# Side-chain replacements in a minibinder for a Nocardia protein

The target is a carboxypeptidase regulatory-like domain-containing protein from Nocardia.

Target sequence: MRRTLFTASILTGLALTPGLAAAQGLGQVTIQVQASTLGTNFPVTGLTTTVTPCSGGKPVASATTGPKGTATALVGLGCYRVKATAVPAGCSLDGNPTTQVVALPGSSPRATYHVRCA

Starting binder: QQAQQQAQQAAQQAYQVAMQAYYQFQYRIGYRGYNNDDDNIYIETQMEEGRDSRTYTFTFRLRRDDDYYELEVRVRFEGGRMRVSERFERRRRQ

Computed backbone of the complex, before any changes:
């Protein structure tokens, strides 16, 4: 192991801010879901996803894309799997229906899906 | 069942790597939080699954003023081994 390691010292500074956990504490992050046609990038309405923790278990959120081809899901901090479970009639999903999304403080995590439509 | 447990473990390990990379990305670019719409760090994630391998790719992006920052972190699991590679890019004005 010859790489310069990331130092752990960043974490020690957080102990000096009382109420930081409460300010970020609900710790909720918006996952953005985007769906578009492959190649042409037209927005896709009606693509449904479920959001499940990477540890497994039942879904904690669901999101279906609207007219702009977007949807949101509000989740706590952590690791999630976003799975496309339905596509609009006449369309098929291109690629892996499941992706991993990380919900980190102050971030804008995004899951992107492409479909082929007749 | 064994394969499902391995996949869950790999996902959790990849998440821990992504979390560490996120904080180092913030440190490297001097990120202090922002008061405008363009200041969020965006995270894209891809997972590719092969017969004996699984690769997670995390891409962190921030556009701030005249600068564009990108960090790509790939976490590859193959044969029970984990390999991590990183690529950082800074590009000025357009």
């Amino acid at each position: 192991m010859r790489r310069t390691l990331f130092t752990a010292s960043i974490l020690t500074g957080l102990a000096l801010t009382p109420g930081l956990a409460a300010a970020q504490g609900l710790g909720q992050v918006t996952i953005q879901v985007q769906a578009s046609t492959l190649g042409t990038n037209f927005p896709v309405t009606g693509l449904t996803t479920t959001v499940t923790p990477c540890s497994g278990g039942k879904p904690v959120a669901s999101a279906t894309t609207g007219p702009k081809g977007t949807a949101t899901a509000l989740v706590g901090l952590g690791c999630y799997r976003v799975k496309a479970t339905a596509v609009p009639a006449g369309c098929s999903l291109d690629g892996n229906p499941t992706t991993q999304v990380v919900a980190l403080p102050g971030s804008s995590p995004r899951a992107t899906y492409h479909v082929r439509c007749a | 069942q064994q394969a499902q447990q391995q996949a869950q473990q790999a996902a959790q390990q990849a998440y821990q790597v992504a979390m560490q990379a996120y904080y180092q990305f913030q440190y490297r670019i001097g990120y202090r939080g922002y008061n405008n719409d363009d200041d969020n760090i965006y995270i894209e994630t891809q997972m590719e699954e092969g017969r004996d391998s699984r690769t997670y790719t995390f891409t962190f992006r921030l556009r701030r003023d005249d600068d564009y920052y990108e960090l790509e972190v790939r976490v590859r699991f193959e044969g029970g081994r984990m390999r991590v590679s990183e690529r950082f890019e800074r590009r000025r004005r357009q």

All structures and binding effects here are computed, and only experiments could confirm them.

## 1. Y15E

Y15E is predicted to bind worse than the starting design, our first reference. Y15, on the binder's first helix, rests against target G78, C79, V102 and L104. The glutamate candidate cannot be placed reliably, but a charge probably suits this largely nonpolar patch poorly.

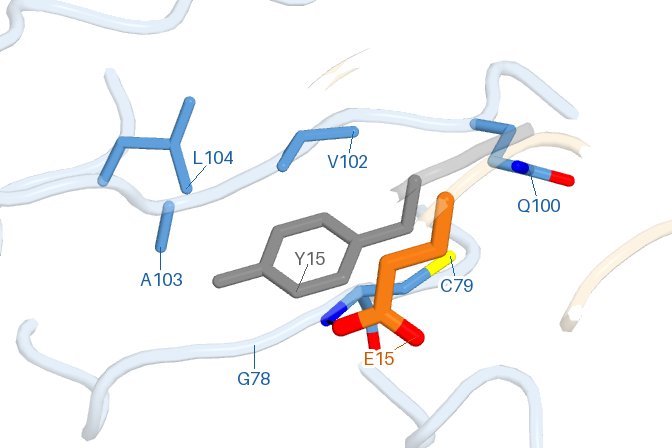
Y15E near target G78, C79, Q100, V102, A103 and L104, with the old side chain gray, the new one orange and target residues blue. In every panel, a dashed line is a polar contact in that particular model; a bond that most other predictions lack is treated as absent in the text.

## 2. Y42R

Y42R is computed to be unfavorable. The tyrosine, on the binder's first strand, lies against target S108. With arginine the binding arrangement is uncertain, so the contacts offer no firm explanation.

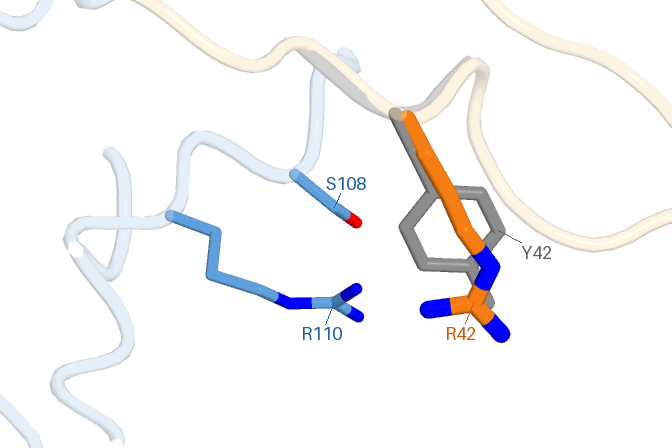
Y42R laid onto the reference pose, beside target S108 and R110.

## 3. Y15A

Y15A is expected to reduce affinity, and its complex is uncertain. Alanine adds no charge to the helix, so the likely cost is losing the ring that covers target V102 and L104.

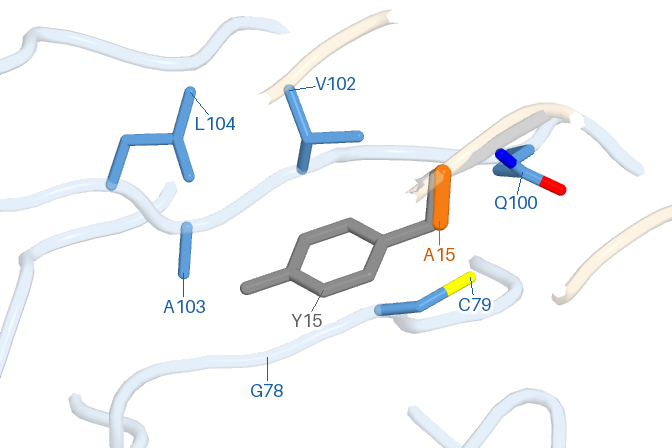
Y15A laid onto the reference pose, with target G78, C79, Q100, V102, A103 and L104.

## 4. Y15Q

The Y15Q candidate is expected to be a weaker binder. No dependable placement emerges. Glutamine is neutral and longer than alanine, but its polar amide seems a poor substitute for an aromatic ring on the target's nonpolar patch.

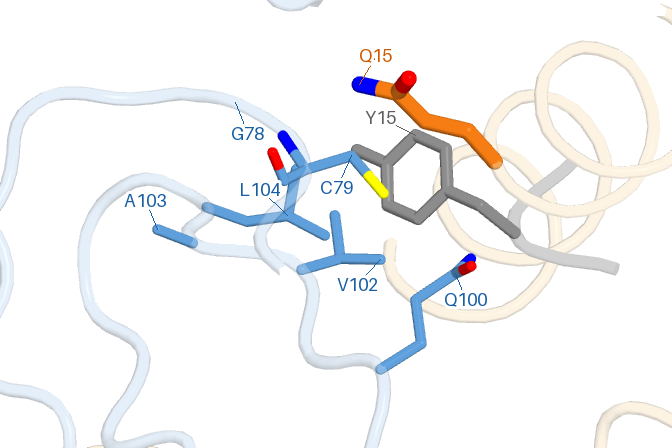
Y15Q among target G78, C79, Q100, V102, A103 and L104.

## 5. Y23W

With Y23W, the design is predicted to bind worse. Y23, farther along the binder's helix, only grazes target P105, and the tryptophan candidate has no trustworthy pose. So marginal a contact does not explain the loss.

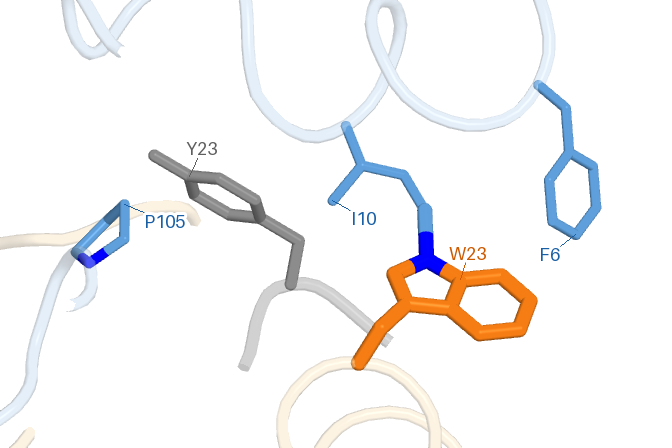
Y23W with target F6, I10 and P105.

## 6. E44N

E44N is expected to reduce affinity sharply. On the binder's first strand, E44 lies against target R110 and forms a salt bridge with it. Shorter, neutral asparagine cannot supply that charge pairing, which may be why this candidate finds no convincing fit.

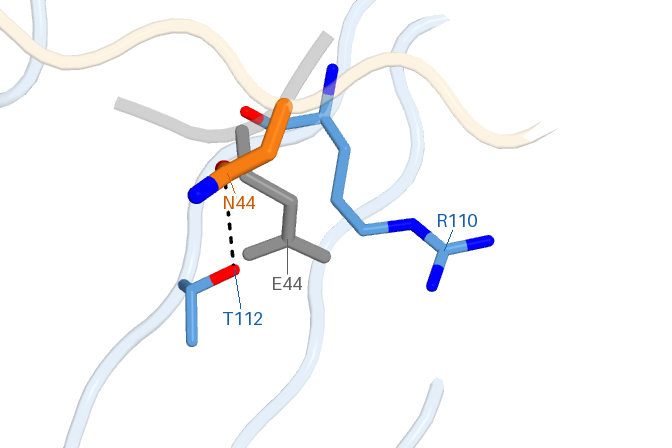
E44N beside target R110 and T112.

## 7. N40R

N40R is expected to enhance affinity greatly. In a binder loop just before the first strand, asparagine skims target G106 and S108. Arginine touches these and S107, still only lightly.

The larger changes lie elsewhere as the binder shifts. Its E44 and T45 gain hydrogen bonds to target T112 and T99, respectively, and its M47 meets target T98, while its I43 leaves target L104. The benefit may therefore come from a better-seated strand more than from arginine's own contacts. This candidate becomes the reference.

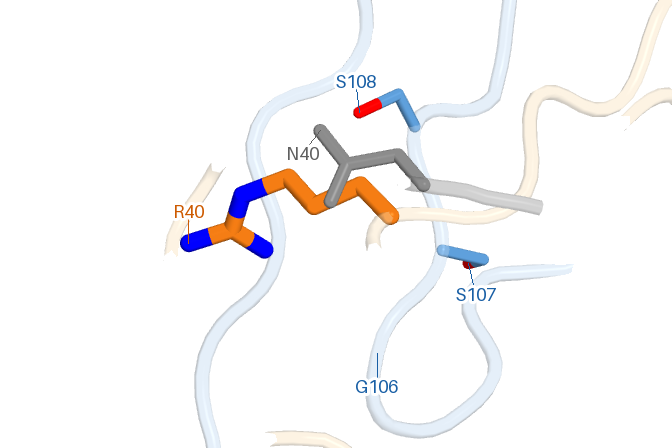
N40R beside target G106, S107 and S108.

## 8. T45V

T45V is computed to be strongly unfavorable. T45, on the binder's first strand, hydrogen-bonds to target T99 and the backbones of Q100 and R110, and nestles against Q100 and V101. Valine has a similar shape but a methyl in place of the hydroxyl. Its pose is unresolved, though losing side-chain hydrogen bonding is a plausible cause.

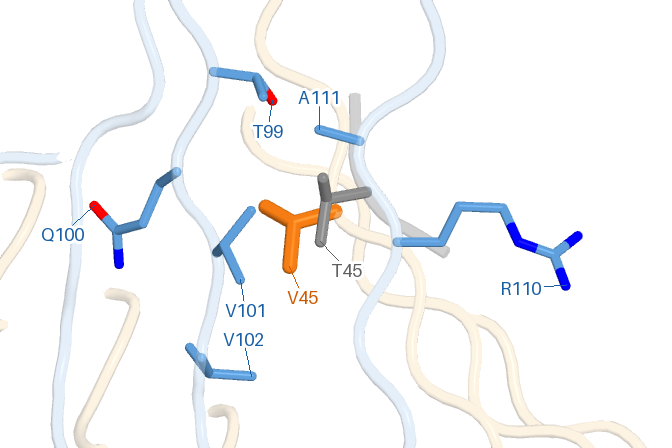
T45V laid onto the reference pose, with target T99, Q100, V101, V102, R110 and A111.

## 9. T45S

T45S is predicted to bind better. The binder shifts, and serine keeps the hydrogen bond to the target's Q100 backbone, the contact with V101 and the backbone pairing with R110, but not the bond to T99.

Serine and threonine share the hydroxyl that valine lacks, suggesting that this group matters, while shedding the methyl may let the strand settle more comfortably. The reference now carries N40R+T45S.

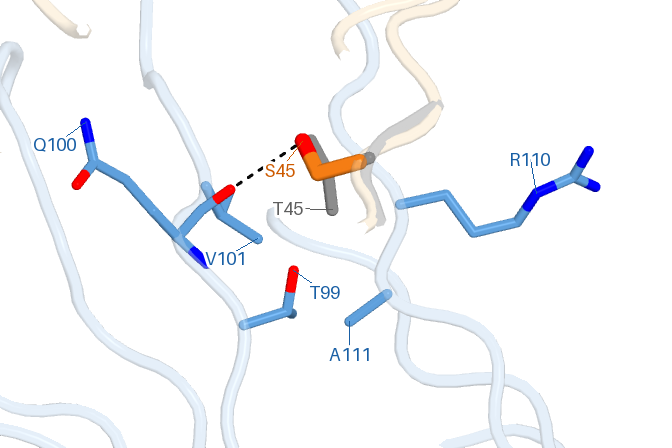
T45S among target T99, Q100, V101, R110 and A111.

## 10. Y15S

Y15S is expected to make a much weaker binder. In the reference, the helix's Y15 still covers target G78, C79, V102 and L104, whereas the serine candidate cannot be positioned with confidence. A small polar side chain presumably leaves that surface uncovered, and its hydroxyl cannot stand in for the ring.

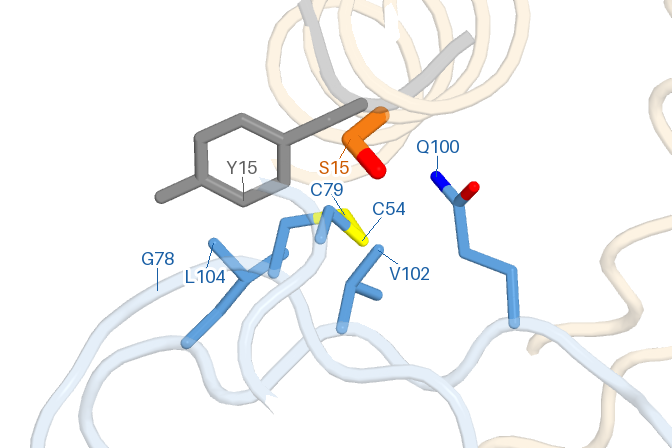
Y15S laid onto the reference pose, with target C54, G78, C79, Q100, V102 and L104.

## 11. Y56N

The Y56N replacement is computed to be favorable. On the binder's second strand, tyrosine leans against target Q100, whereas asparagine hydrogen-bonds to it. Amides can both donate and accept hydrogen bonds, which may make asparagine the better partner for this glutamine.

Other gains could contribute: binder R40 settles against target G106, binder Y42 meets target R110, and binder E49 hydrogen-bonds to target N96. The reference becomes N40R+T45S+Y56N.

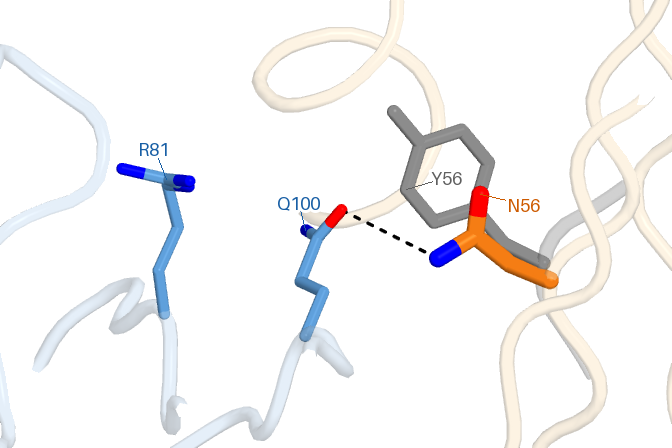
Y56N with target R81 and Q100.

## 12. A14Y

A14Y is predicted to bind worse. On the binder's helix, alanine hardly reaches target Q100, while tyrosine presses against C79, Q100 and V102. Binder Y15 also gains a hydrogen bond to the target's A103 backbone.

However, the hydrogen bonds from binder Q8 to target S55 and from binder A11 to target Q100 disappear, and binder R40 loosens from target G106. The bulky ring may disturb more than it adds, so A14 stays.

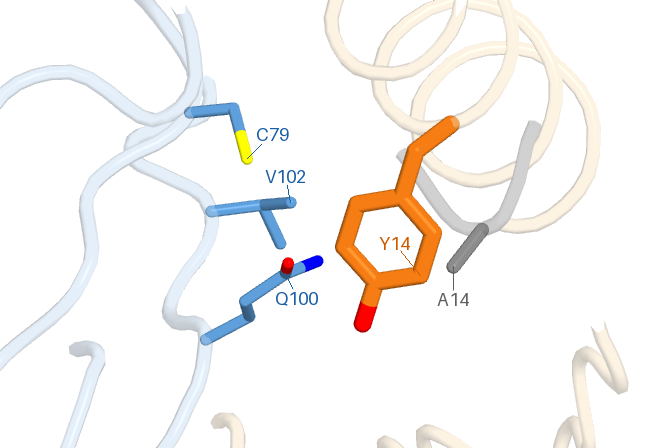
A14Y beside target C79, Q100 and V102.

## 13. I43T

I43T is expected to reduce affinity. On the binder's first strand, threonine preserves the backbone hydrogen bonds to target S108 and R110 but loses isoleucine's contacts with V102 and S107. As the binder shifts, its R40 trades target G106 for S108, and its I41 gains a backbone hydrogen bond with G106. These changes apparently fail to offset the lost nonpolar packing.

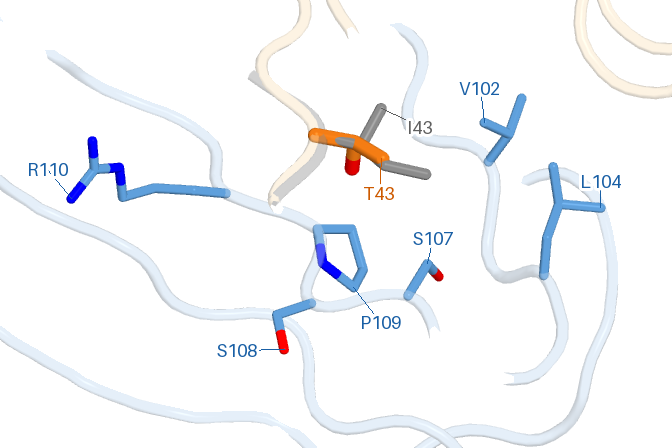
I43T with target V102, L104, S107, S108, P109 and R110.

## 14. F58R

F58R is computed to be unfavorable. Phenylalanine on the binder's second strand contacts target V102, while arginine hydrogen-bonds to Q100 instead. The binder moves, gaining a hydrogen bond from its Q46 backbone to target T99 but losing the salt bridge between its E44 and target R110. That loss, together with the missing hydrophobic contact, probably outweighs the gains.

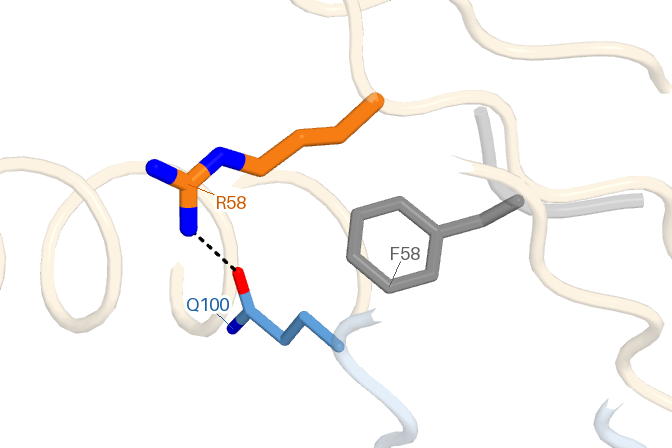
F58R beside target Q100, with the old binder laid onto the new pose.

## 15. S53T

S53T is predicted to bind about as well as the reference. Neither side chain at this position on the binder's second strand keeps a consistent contact with the target, so the extra methyl likely has little to act on. S53 is retained.

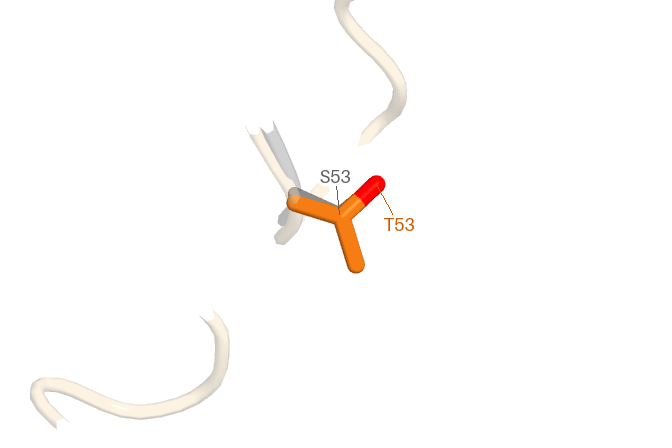
S53T, with no target residue close enough to draw.

## 16. R40K

R40K is expected to leave affinity essentially unchanged. Arginine in the binder's loop touches target G106 and S107, and lysine keeps only S107. A long, positively charged side chain may be sufficient here. The reference keeps R40.

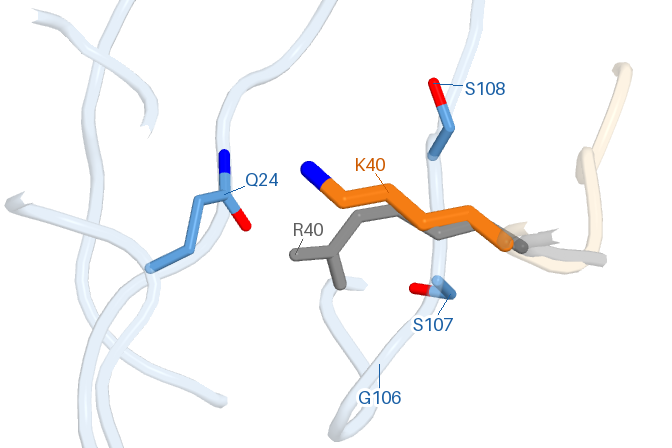
R40K with target Q24, G106, S107 and S108.

## The final design

The best design carries N40R+T45S+Y56N. It is predicted to bind far better than the start, with a confidently modelled interface.

Final sequence: QQAQQQAQQAAQQAYQVAMQAYYQFQYRIGYRGYNNDDDRIYIESQMEEGRDSRTNTFTFRLRRDDDYYELEVRVRFEGGRMRVSERFERRRRQ

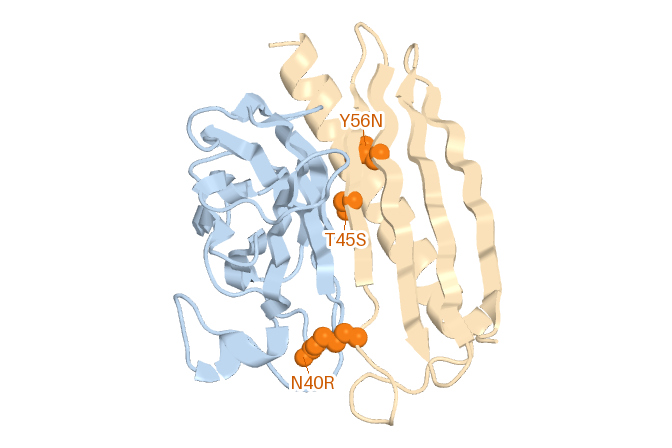
The final complex, with the target pale blue, the binder pale orange and the side chains of N40R+T45S+Y56N as orange spheres.

## What this target wants from a binder

The predictions favor a binder strand that pairs with the target's backbone at S108 and R110, through binder positions 41, 43 and 45. Alongside it, they favor aromatic or nonpolar side chains over the target's V102 and L104 patch, supplied by binder Y15, I43 and F58. Binder A18, M19 and Y22 also sit there, though no candidate tests them.

Around this core, the preferred binder residues are a long, positive arginine or lysine at 40, tyrosine at 42, and glutamate at 44 to pair with target R110. Near target Q100, a small hydroxyl-bearing serine at 45 and an amide at 56 fare best.

The predictions argue against small or polar replacements for binder Y15, polar or charged ones at 43 and 58, arginine at 42, and added bulk at 14 or 23. The largest computed penalties come from serine at 15, neutral asparagine at 44 and valine, with no hydroxyl, at 45.